# Substitutions in a minibinder against a HIT domain-containing protein

The target is a HIT domain-containing protein from Gammaproteobacteria.

Target sequence: MAMLHPRLAADTGALGETDLCWLRWMNDQRFAWIIVVPKRDGLREWHHLPMDEQQALLAQVNDLAGQLERITDADKINIGALGNMVPQLHIHIIARYVDDPCWPGPVWGQGTPQPWADGQVPVWIAELALADGVITGGC

Starting binder sequence: SEFEERLKQKKKRVFREVLVEGSPAGARFAYEKFLAFIREEVSSPEERRVARRWTAQVEALLRKYGIIP

Modelled complex:
């Protein structure tokens, strides 16, 4: 049974879950930031997935990136996977503005995260289309 | 056009203040700047059409989250 890495669990809130992935939001007021985590024990790299699952993951990431862009009207969407600190594969999707705190640099490892107060969630989450489980791995 | 590009940036600021920053006061301030820019800079029928369309989008967002009546 695959489990969400403790650091990912601690730093994020839940958006939802598909057959293939946990969907998370990064607890940092500075950015609208989604994290997609495949539910595969020991998975460290995108290219280690079977091809059909790589394609399913891409479809989920692209759908969320498109929604985030539409919702936030961002100047750019950054998508990446690093994994040097938390090796469990997790894909970042981040709305960027030319005047955000880290522009033009990447967000990863930069500045001080600003968590939401207990019980508060970002407003942009309410705009995501997750209600019917449409973002599924289709496994 | 330069008008459309500049207005788009002001619209983005309203969206950011509501959706990312979660700041009603920031959103109201950005909204005031958005409207002022239209009042001061709009000059053609095409610009008026764009301004009307984006004002409706901005106001729908602000009303949805209770920032304006």
């Amino acid at each position: 049974m695959a489990m969400l890495h403790p650091r990912l669990a601690a730093d994020t809130g839940a958006l939802g879950e598909t057959d293939l992935c946990w969907l998370r939001w990064m607890n940092d007021q500075r950015f609208a930031w989604i994290i997609v985590v495949p539910k595969r024990d020991g998975l460290r790299e995108w290219h280690h997935l079977p091809m059909d699952e790589q394609q399913a993951l891409l479809a989920q990431v692209n759908d969320l990136a498109g929604q985030l862009e539409r919702i936030t009207d961002a100047d750019k969407i950054n998508i990446g996977a690093l994994g040097n600190m938390v090796p469990q594969l997790h894909i970042h999707i981040i709305a960027r503005y030319v005047d955000d705190p880290c522009w033009p640099g990447p967000v990863w490892g930069q500045g001080t995260p600003q968590p939401w107060a207990d019980g508060q969630v970002p407003v942009w989450i309410a705009e995501l289309a997750l209600a019917d489980g449409v973002i599924t791995g289709g496994c | 056009s330069e008008f459309e590009e500049r207005l788009k940036q002001k619209k983005k600021r309203v969206f950011r203040e509501v959706l990312v920053e979660g700041s009603p006061a920031g959103a109201r301030f950005a909204y005031e700047k958005f409207l002022a820019f239209i009042r001061e800079e709009v000059s053609s029928p095409e610009e008026r059409r764009v301004a009307r369309r984006w004002t409706a989008q901005v106001e729908a967002l602000l009303r949805k989250y209770g920032i304006i009546p």

All structures and outcomes here are computational predictions, and none comes from an assay.

## 1. Positions 11 and 20

The first mutant changes K to R at position 11 and V to N at position 20, in binder helix 1. The starting design has no reliable placement on the target, so neither residue has assignable contacts. The pair is flagged for a possible affinity loss. The mutant also lacks a dependable pose, leaving the decline unexplained, and the starting design is kept.

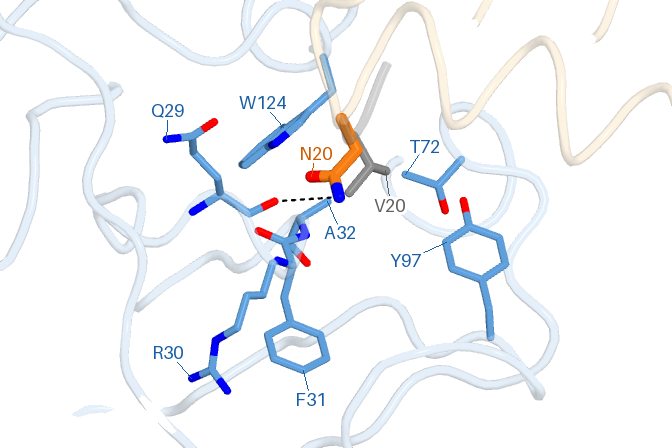
V to N at position 20, with the old side chain gray, the new one orange and target residues, including F31, Y97 and W124, blue. Here and below, any dashes link polar atoms that lie close in one sampled model; the text goes by what most predictions agree on, which may be fewer bonds.

## 2. Positions 21 and 54

This mutant changes E to L at position 21 (helix 1) and W to Y at position 54 (helix 3), neither with known contacts. The predicted effect is a large improvement, and both substitutions are carried forward. The binder now adopts a defined pose. L21 grazes target Q29 and W116, while Y54 makes no lasting contact. Removing a charge at the interface edge or altering the binder's own packing could be responsible.

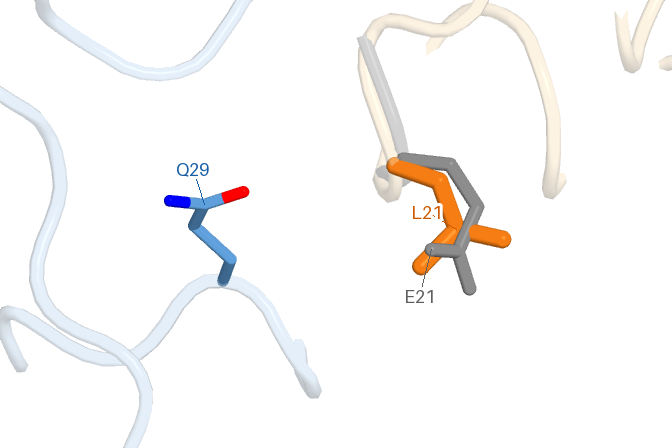
E to L at position 21, with target Q29.

## 3. Positions 15 and 19

The substitutions are F to Y at position 15 and L to W at position 19, in helix 1. F15 rests against target T72 and D73. L19 contacts target I71 and W124, sharing a backbone hydrogen bond with the latter. Carrying both, the modelled complex appears much less stable than with the best design so far, and its pose becomes uncertain. The added hydroxyl or bulky indole may fit poorly here.

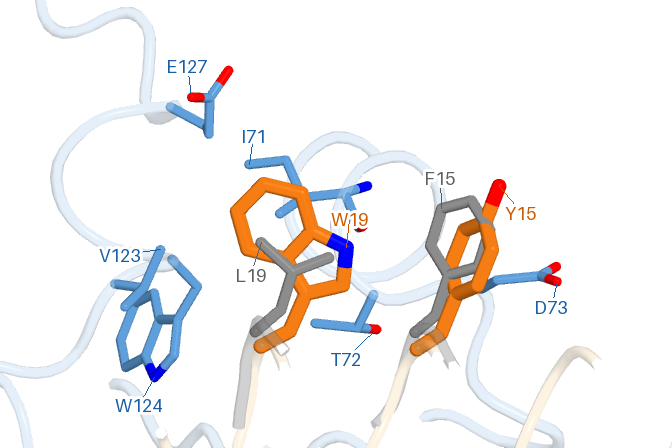
F to Y at position 15 and L to W at position 19, with target I71, T72, D73 and W124.

## 4. Positions 55 and 65

Helix 3 receives T to S at position 55 and Y to E at position 65. T55 has no regular target partner, whereas Y65 lies against target V123 and hydrogen-bonds to E127. Our model estimates that the pair diminishes binding. E65 keeps the V123 contact but loses the hydrogen bond, and its negative charge plausibly repels E127. Binder Q9 and K12 also lose polar bonds to target D75 and D73, respectively.

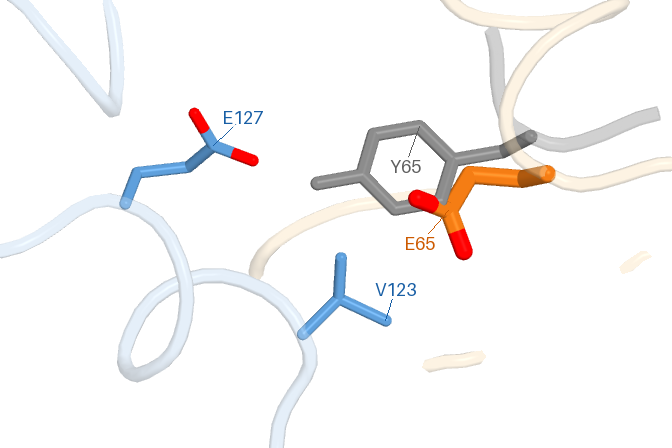
Y to E at position 65, with target V123 and E127.

## 5. Positions 21 and 65

This mutant changes L to W at position 21 and Y to W at position 65. L21 only skims target Q29 and W116, while Y65 engages target V123 and E127. The prediction flags a large possible affinity loss. No trustworthy pose remains. Either indole might be too bulky for its site, but the two cannot be judged separately.

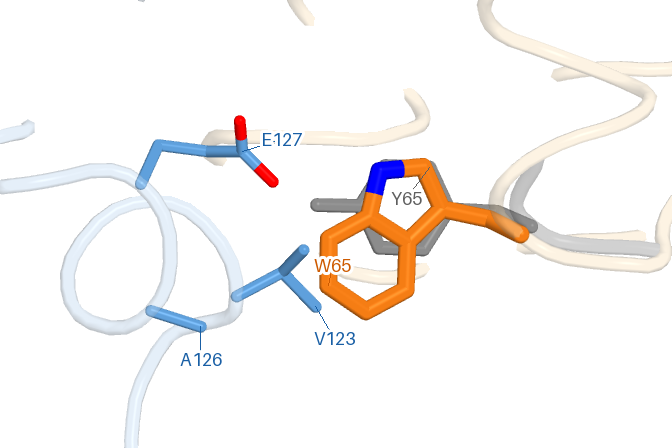
Y to W at position 65, with target V123, A126 and E127.

## 6. Positions 29 and 65

The substitutions are F to K at position 29, a helix 2 site without steady target contact, and Y to K at position 65, beside target V123 and E127. The computed result is a probable improvement, making this the best design so far. K65 still touches V123 and forms a salt bridge with E127, while K29 finds no partner. The charge pairing may help, although position 29 could contribute indirectly.

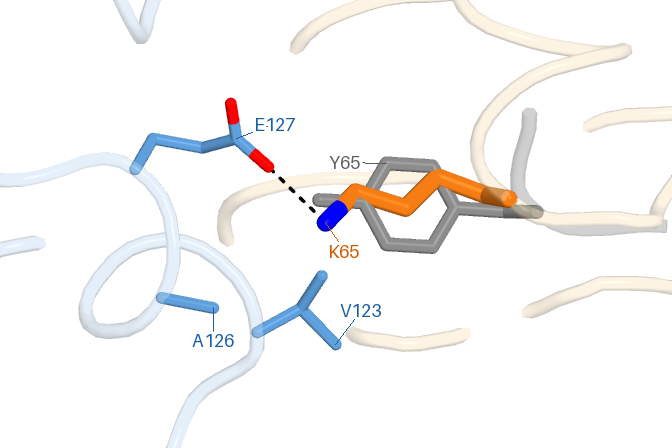
Y to K at position 65, with target V123, A126 and E127.

## 7. Positions 43 and 55

This mutant changes S to A at position 43, in a loop, and T to S at position 55. Neither residue consistently touches the target. The modelled complex appears about as stable as before, and the pair is not adopted. The new residues make no contacts either. This tolerance of S55 points to E65 as the likelier problem in mutant 4.

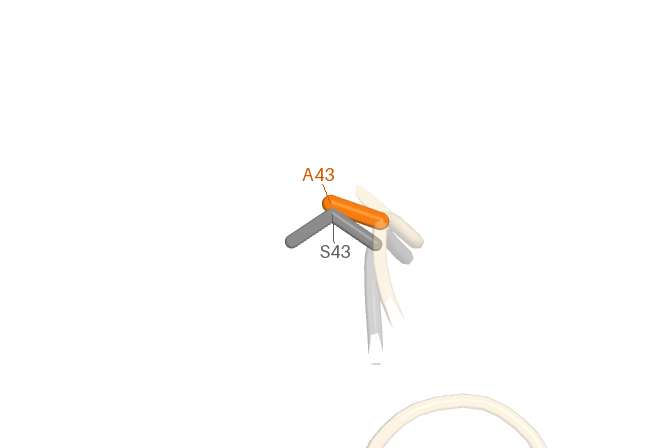
S to A at position 43, with no target residue near enough to draw.

## 8. Positions 9 and 16

Helix 1 receives Q to Y at position 9 and R to Q at position 16. Q9 hydrogen-bonds to target D75. R16 lies against target Y97 and D100 and bonds to both the carboxylate and backbone of D99. Our model estimates weaker binding. Y9 shifts to target V98 and D99, and Q16 retains only Y97. Binder R13 gains a salt bridge with target D75, but losing a positive charge beside this acidic loop may outweigh it.

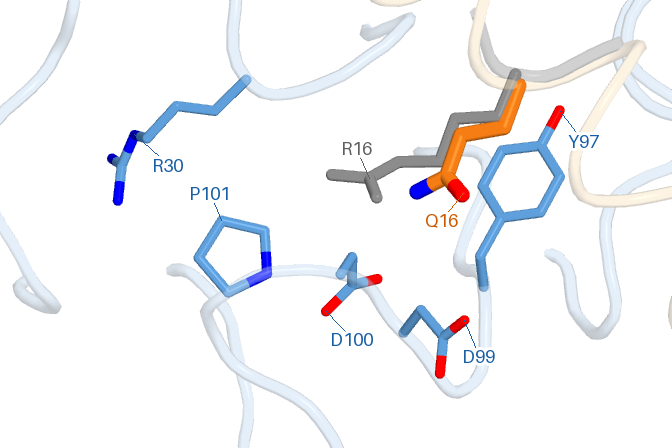
R to Q at position 16, with target Y97, D99 and D100.

## 9. Positions 9 and 12

The substitutions are Q to D at position 9, the partner of target D75, and K to Q at position 12. K12 forms a salt bridge with target D73, hydrogen-bonds to its backbone, and touches D75 and Y97. The pair is flagged for a large predicted affinity loss. D9 has no stable contact. Q12 hydrogen-bonds to D75 and the D73 backbone but cannot form the salt bridge. Both changes make the binder more negative, which probably suits these aspartates poorly.

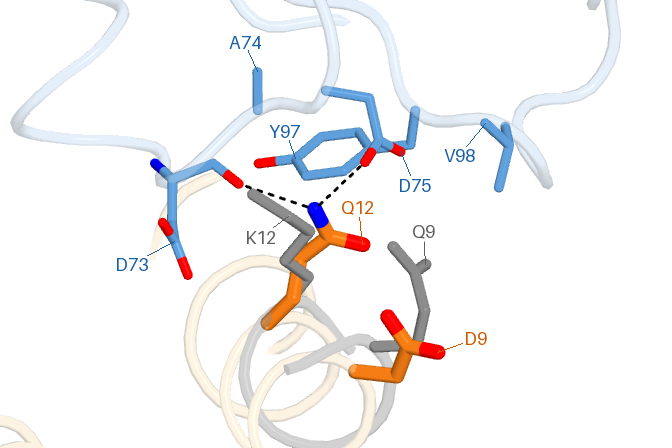
Q to D at position 9 and K to Q at position 12, with target D73, D75 and Y97.

## 10. Positions 16 and 64

This mutant changes R to F at position 16 and K to I at position 64 (helix 3). R16 engages target Y97, D99 and D100, and K64 forms a salt bridge with target E127. The predicted effect is a severe impairment. The pose becomes unreliable, plausibly because hydrophobic side chains replace the charged partners of two separate acidic sites.

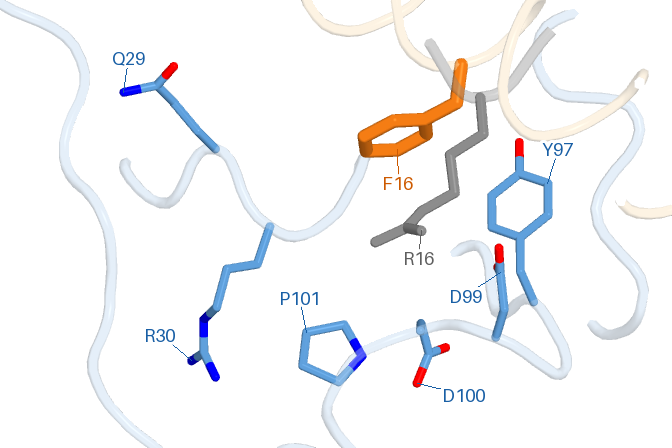
R to F at position 16, with target Y97, D99 and D100.

## 11. Positions 13 and 19

Helix 1 receives R to Q at position 13 and L to F at position 19. R13 forms a salt bridge with target D99, and L19 sits against target I71 and W124. The modelled complex appears about as stable as with the best design so far, which is retained. Q13 hydrogen-bonds to D99. F19 preserves the leucine's contacts and adds target V123 and E127, while binder K64 loses its salt bridge. Gains and losses may cancel.

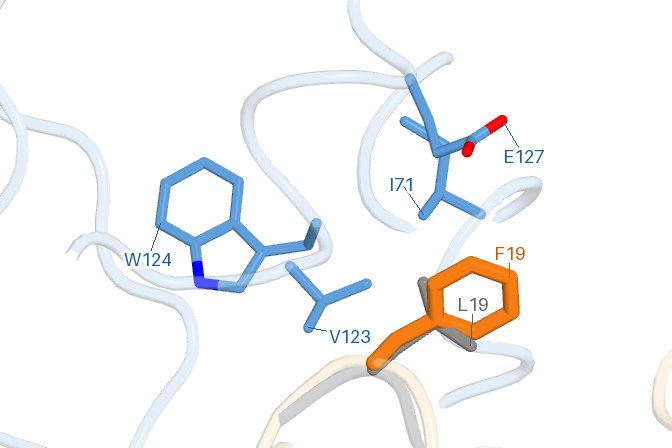
L to F at position 19, with target I71, V123, W124 and E127.

## 12. Positions 11 and 18

The substitutions are K to M at position 11 and V to A at position 18. K11 forms a salt bridge with target D73, and V18 brushes target V123. Our model estimates that binding falls sharply. M11 and A18 touch those partners only lightly. Binder F15 loses target T72, and L19 loses both its packing and its backbone bond with target W124. The missing charge, the smaller side chain or both may let helix 1 shift.

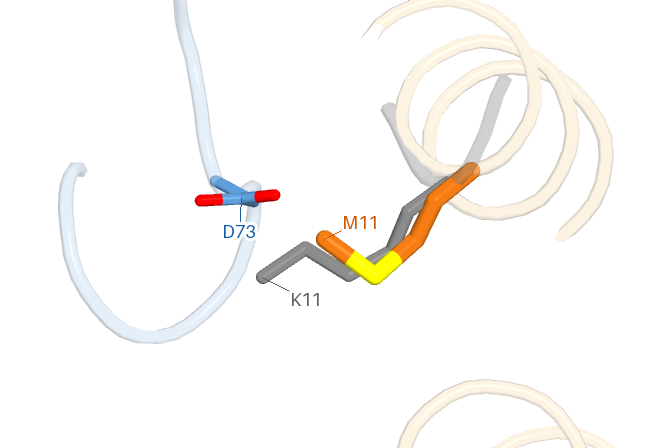
K to M at position 11, with target D73.

## 13. Positions 9 and 12

This mutant changes Q to I at position 9 and K to R at position 12. Q9 bonds to target D75, and K12 pairs with target D73. The prediction flags a possible affinity loss. I9 makes no lasting contact, R12 moves its salt bridge to D75, and binder R16 loses its bonds to target D99. Preserving charge appears insufficient, perhaps because arginine's geometry differs or the Q9 hydrogen bond matters.

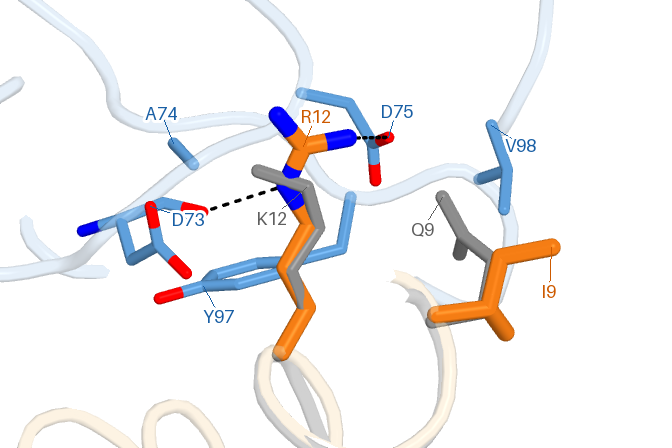
Q to I at position 9 and K to R at position 12, with target D73, D75 and Y97.

## 14. Positions 17 and 65

The substitutions are E to A at position 17, a helix 1 site with no steady partner, and K to Y at position 65, where lysine engages target V123 and E127. The computed result is a probable improvement, and both are carried forward. Y65 recovers its hydrogen bond to E127, A17 makes no contact, and binder R16 loses its bond to the target D99 backbone.

Because position 65 is tyrosine again, the net gain over mutant 2 belongs to K29 and A17 together. Both make the binder's net charge more positive, which may suit the acidic site.

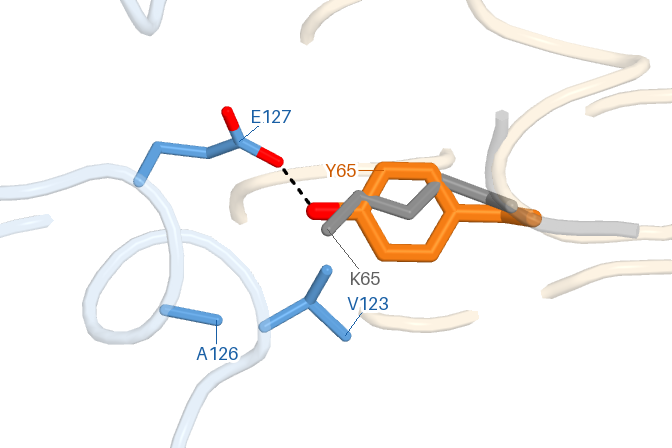
K to Y at position 65, with target V123, A126 and E127.

## 15. Positions 11 and 65

This mutant changes K to S at position 11 and Y to L at position 65. K11 pairs with target D73, and Y65 engages target V123 and E127. The modelled complex appears far less stable than with the best design so far. S11 scarcely reaches D73, and L65 keeps only V123. Binder K12 gains a salt bridge with target D75, but this apparently cannot offset the two lost polar interactions.

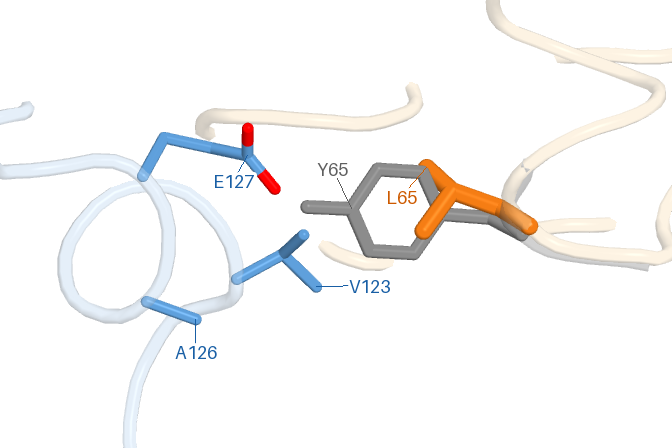
Y to L at position 65, with target V123, A126 and E127.

## 16. Positions 32 and 41

Helix 2 receives E to R at position 32 and E to H at position 41, both without regular target contact. Our model estimates essentially unchanged binding, and neither is kept. R32 and H41 also stay off the target, suggesting that a more positive charge does not help everywhere.

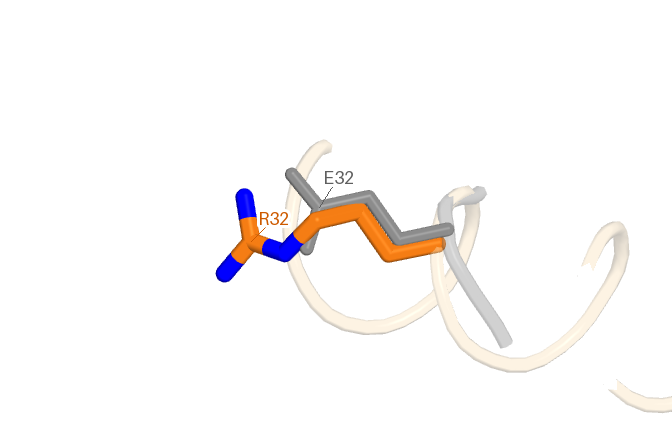
E to R at position 32, with no target residue within drawing range.

## 17. Positions 26 and 47

The substitutions are G to K at position 26 (helix 2) and E to D at position 47 (helix 3). Neither residue has a steady target partner. The pair is flagged as likely neutral for predicted affinity and is not adopted. K26 and D47 gain no contacts, consistent with sites outside the interface.

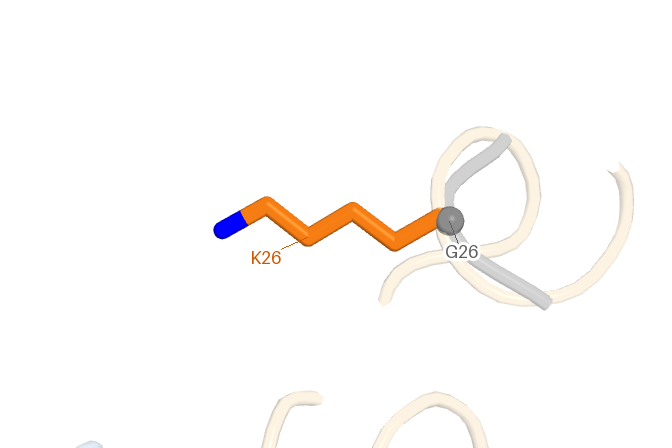
G to K at position 26, with no target residue close enough to show.

## 18. Positions 15 and 19

This mutant changes F to M at position 15 and L to R at position 19. F15 covers target T72 and D73, and L19 contacts target I71 and W124. The predicted effect is a large impairment. M15 keeps both partners. R19 retains the W124 backbone bond and reaches E127 and the I71 backbone, but loses the hydrophobic packing. Binder Q9 and K11 lose their bonds to target D75 and D73. A charge probably fits this nonpolar patch poorly, although M15 may share responsibility.

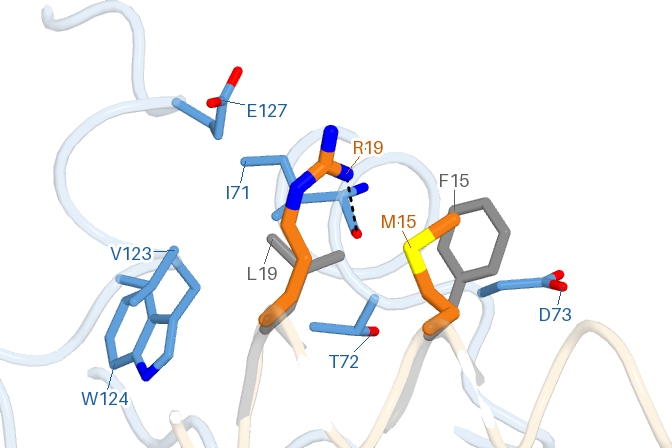
F to M at position 15 and L to R at position 19, with target I71, T72, D73 and W124.

## 19. Positions 32 and 47

The substitutions are E to R at position 32 and E to D at position 47, neither in steady contact with the target. The modelled complex appears as stable as with the best design so far, which stands. R32 and D47 again find no partners, in agreement with mutants 16 and 17.

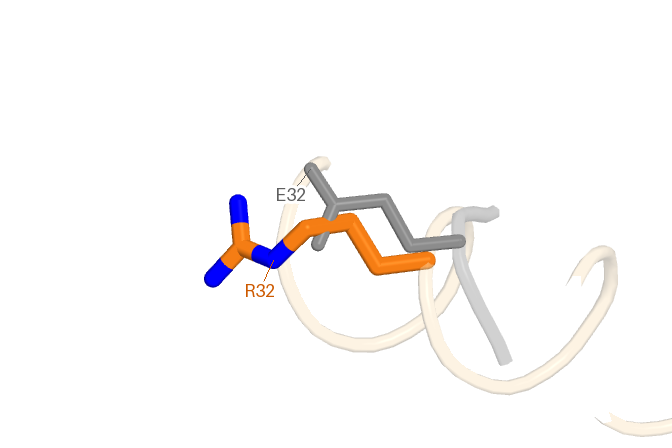
E to R at position 32, with no target residue nearby to draw.

## What the predictions favor for this target

The best design overall is mutant 14, predicted to bind far better than the start. It carries E to A at position 17, E to L at position 21, F to K at position 29 and W to Y at position 54.

Final binder sequence: SEFEERLKQKKKRVFRAVLVLGSPAGARKAYEKFLAFIREEVSSPEERRVARRYTAQVEALLRKYGIIP

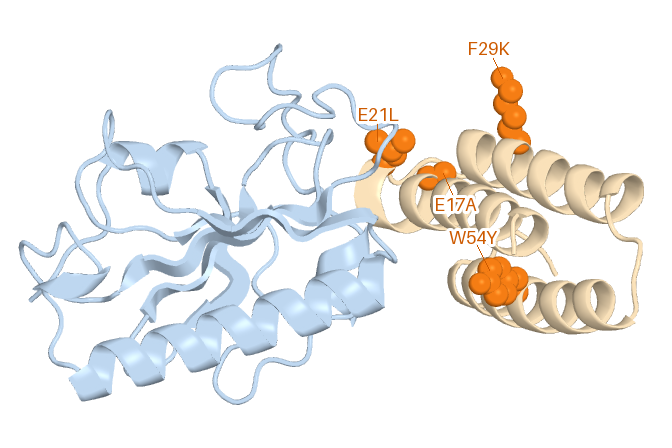
The final complex, with the target pale blue, the binder pale orange and side chains that differ from the start as orange spheres.

Binder helix 1 carries most of the interface, and the predictions favor polar and basic residues facing the target's aspartates. Q9 hydrogen-bonds to target D75, K11 and K12 pair with target D73, R13 pairs with target D99, and R16 lies against target Y97 and D100. Further along, they favor hydrophobic side chains: F15 on target T72 and D73, L19 on target I71 and W124, and V20 on target F31 and Y97. Phenylalanine at position 19 is tolerated together with glutamine at 13.

On helix 3, K64 pairs with target E127. Position 65 appears to need a side chain that both touches target V123 and bonds to E127, as tyrosine and lysine do.

The predictions argue against removing the positive charge at positions 11, 12 or 16, placing acids at 9 or 65, putting arginine at 19, or introducing tryptophan at 19, 21 or 65. The tested changes at 26, 32, 41, 43, 47 and 55 appear to matter little. Since every mutant pairs two substitutions, these preferences for individual positions remain inferences.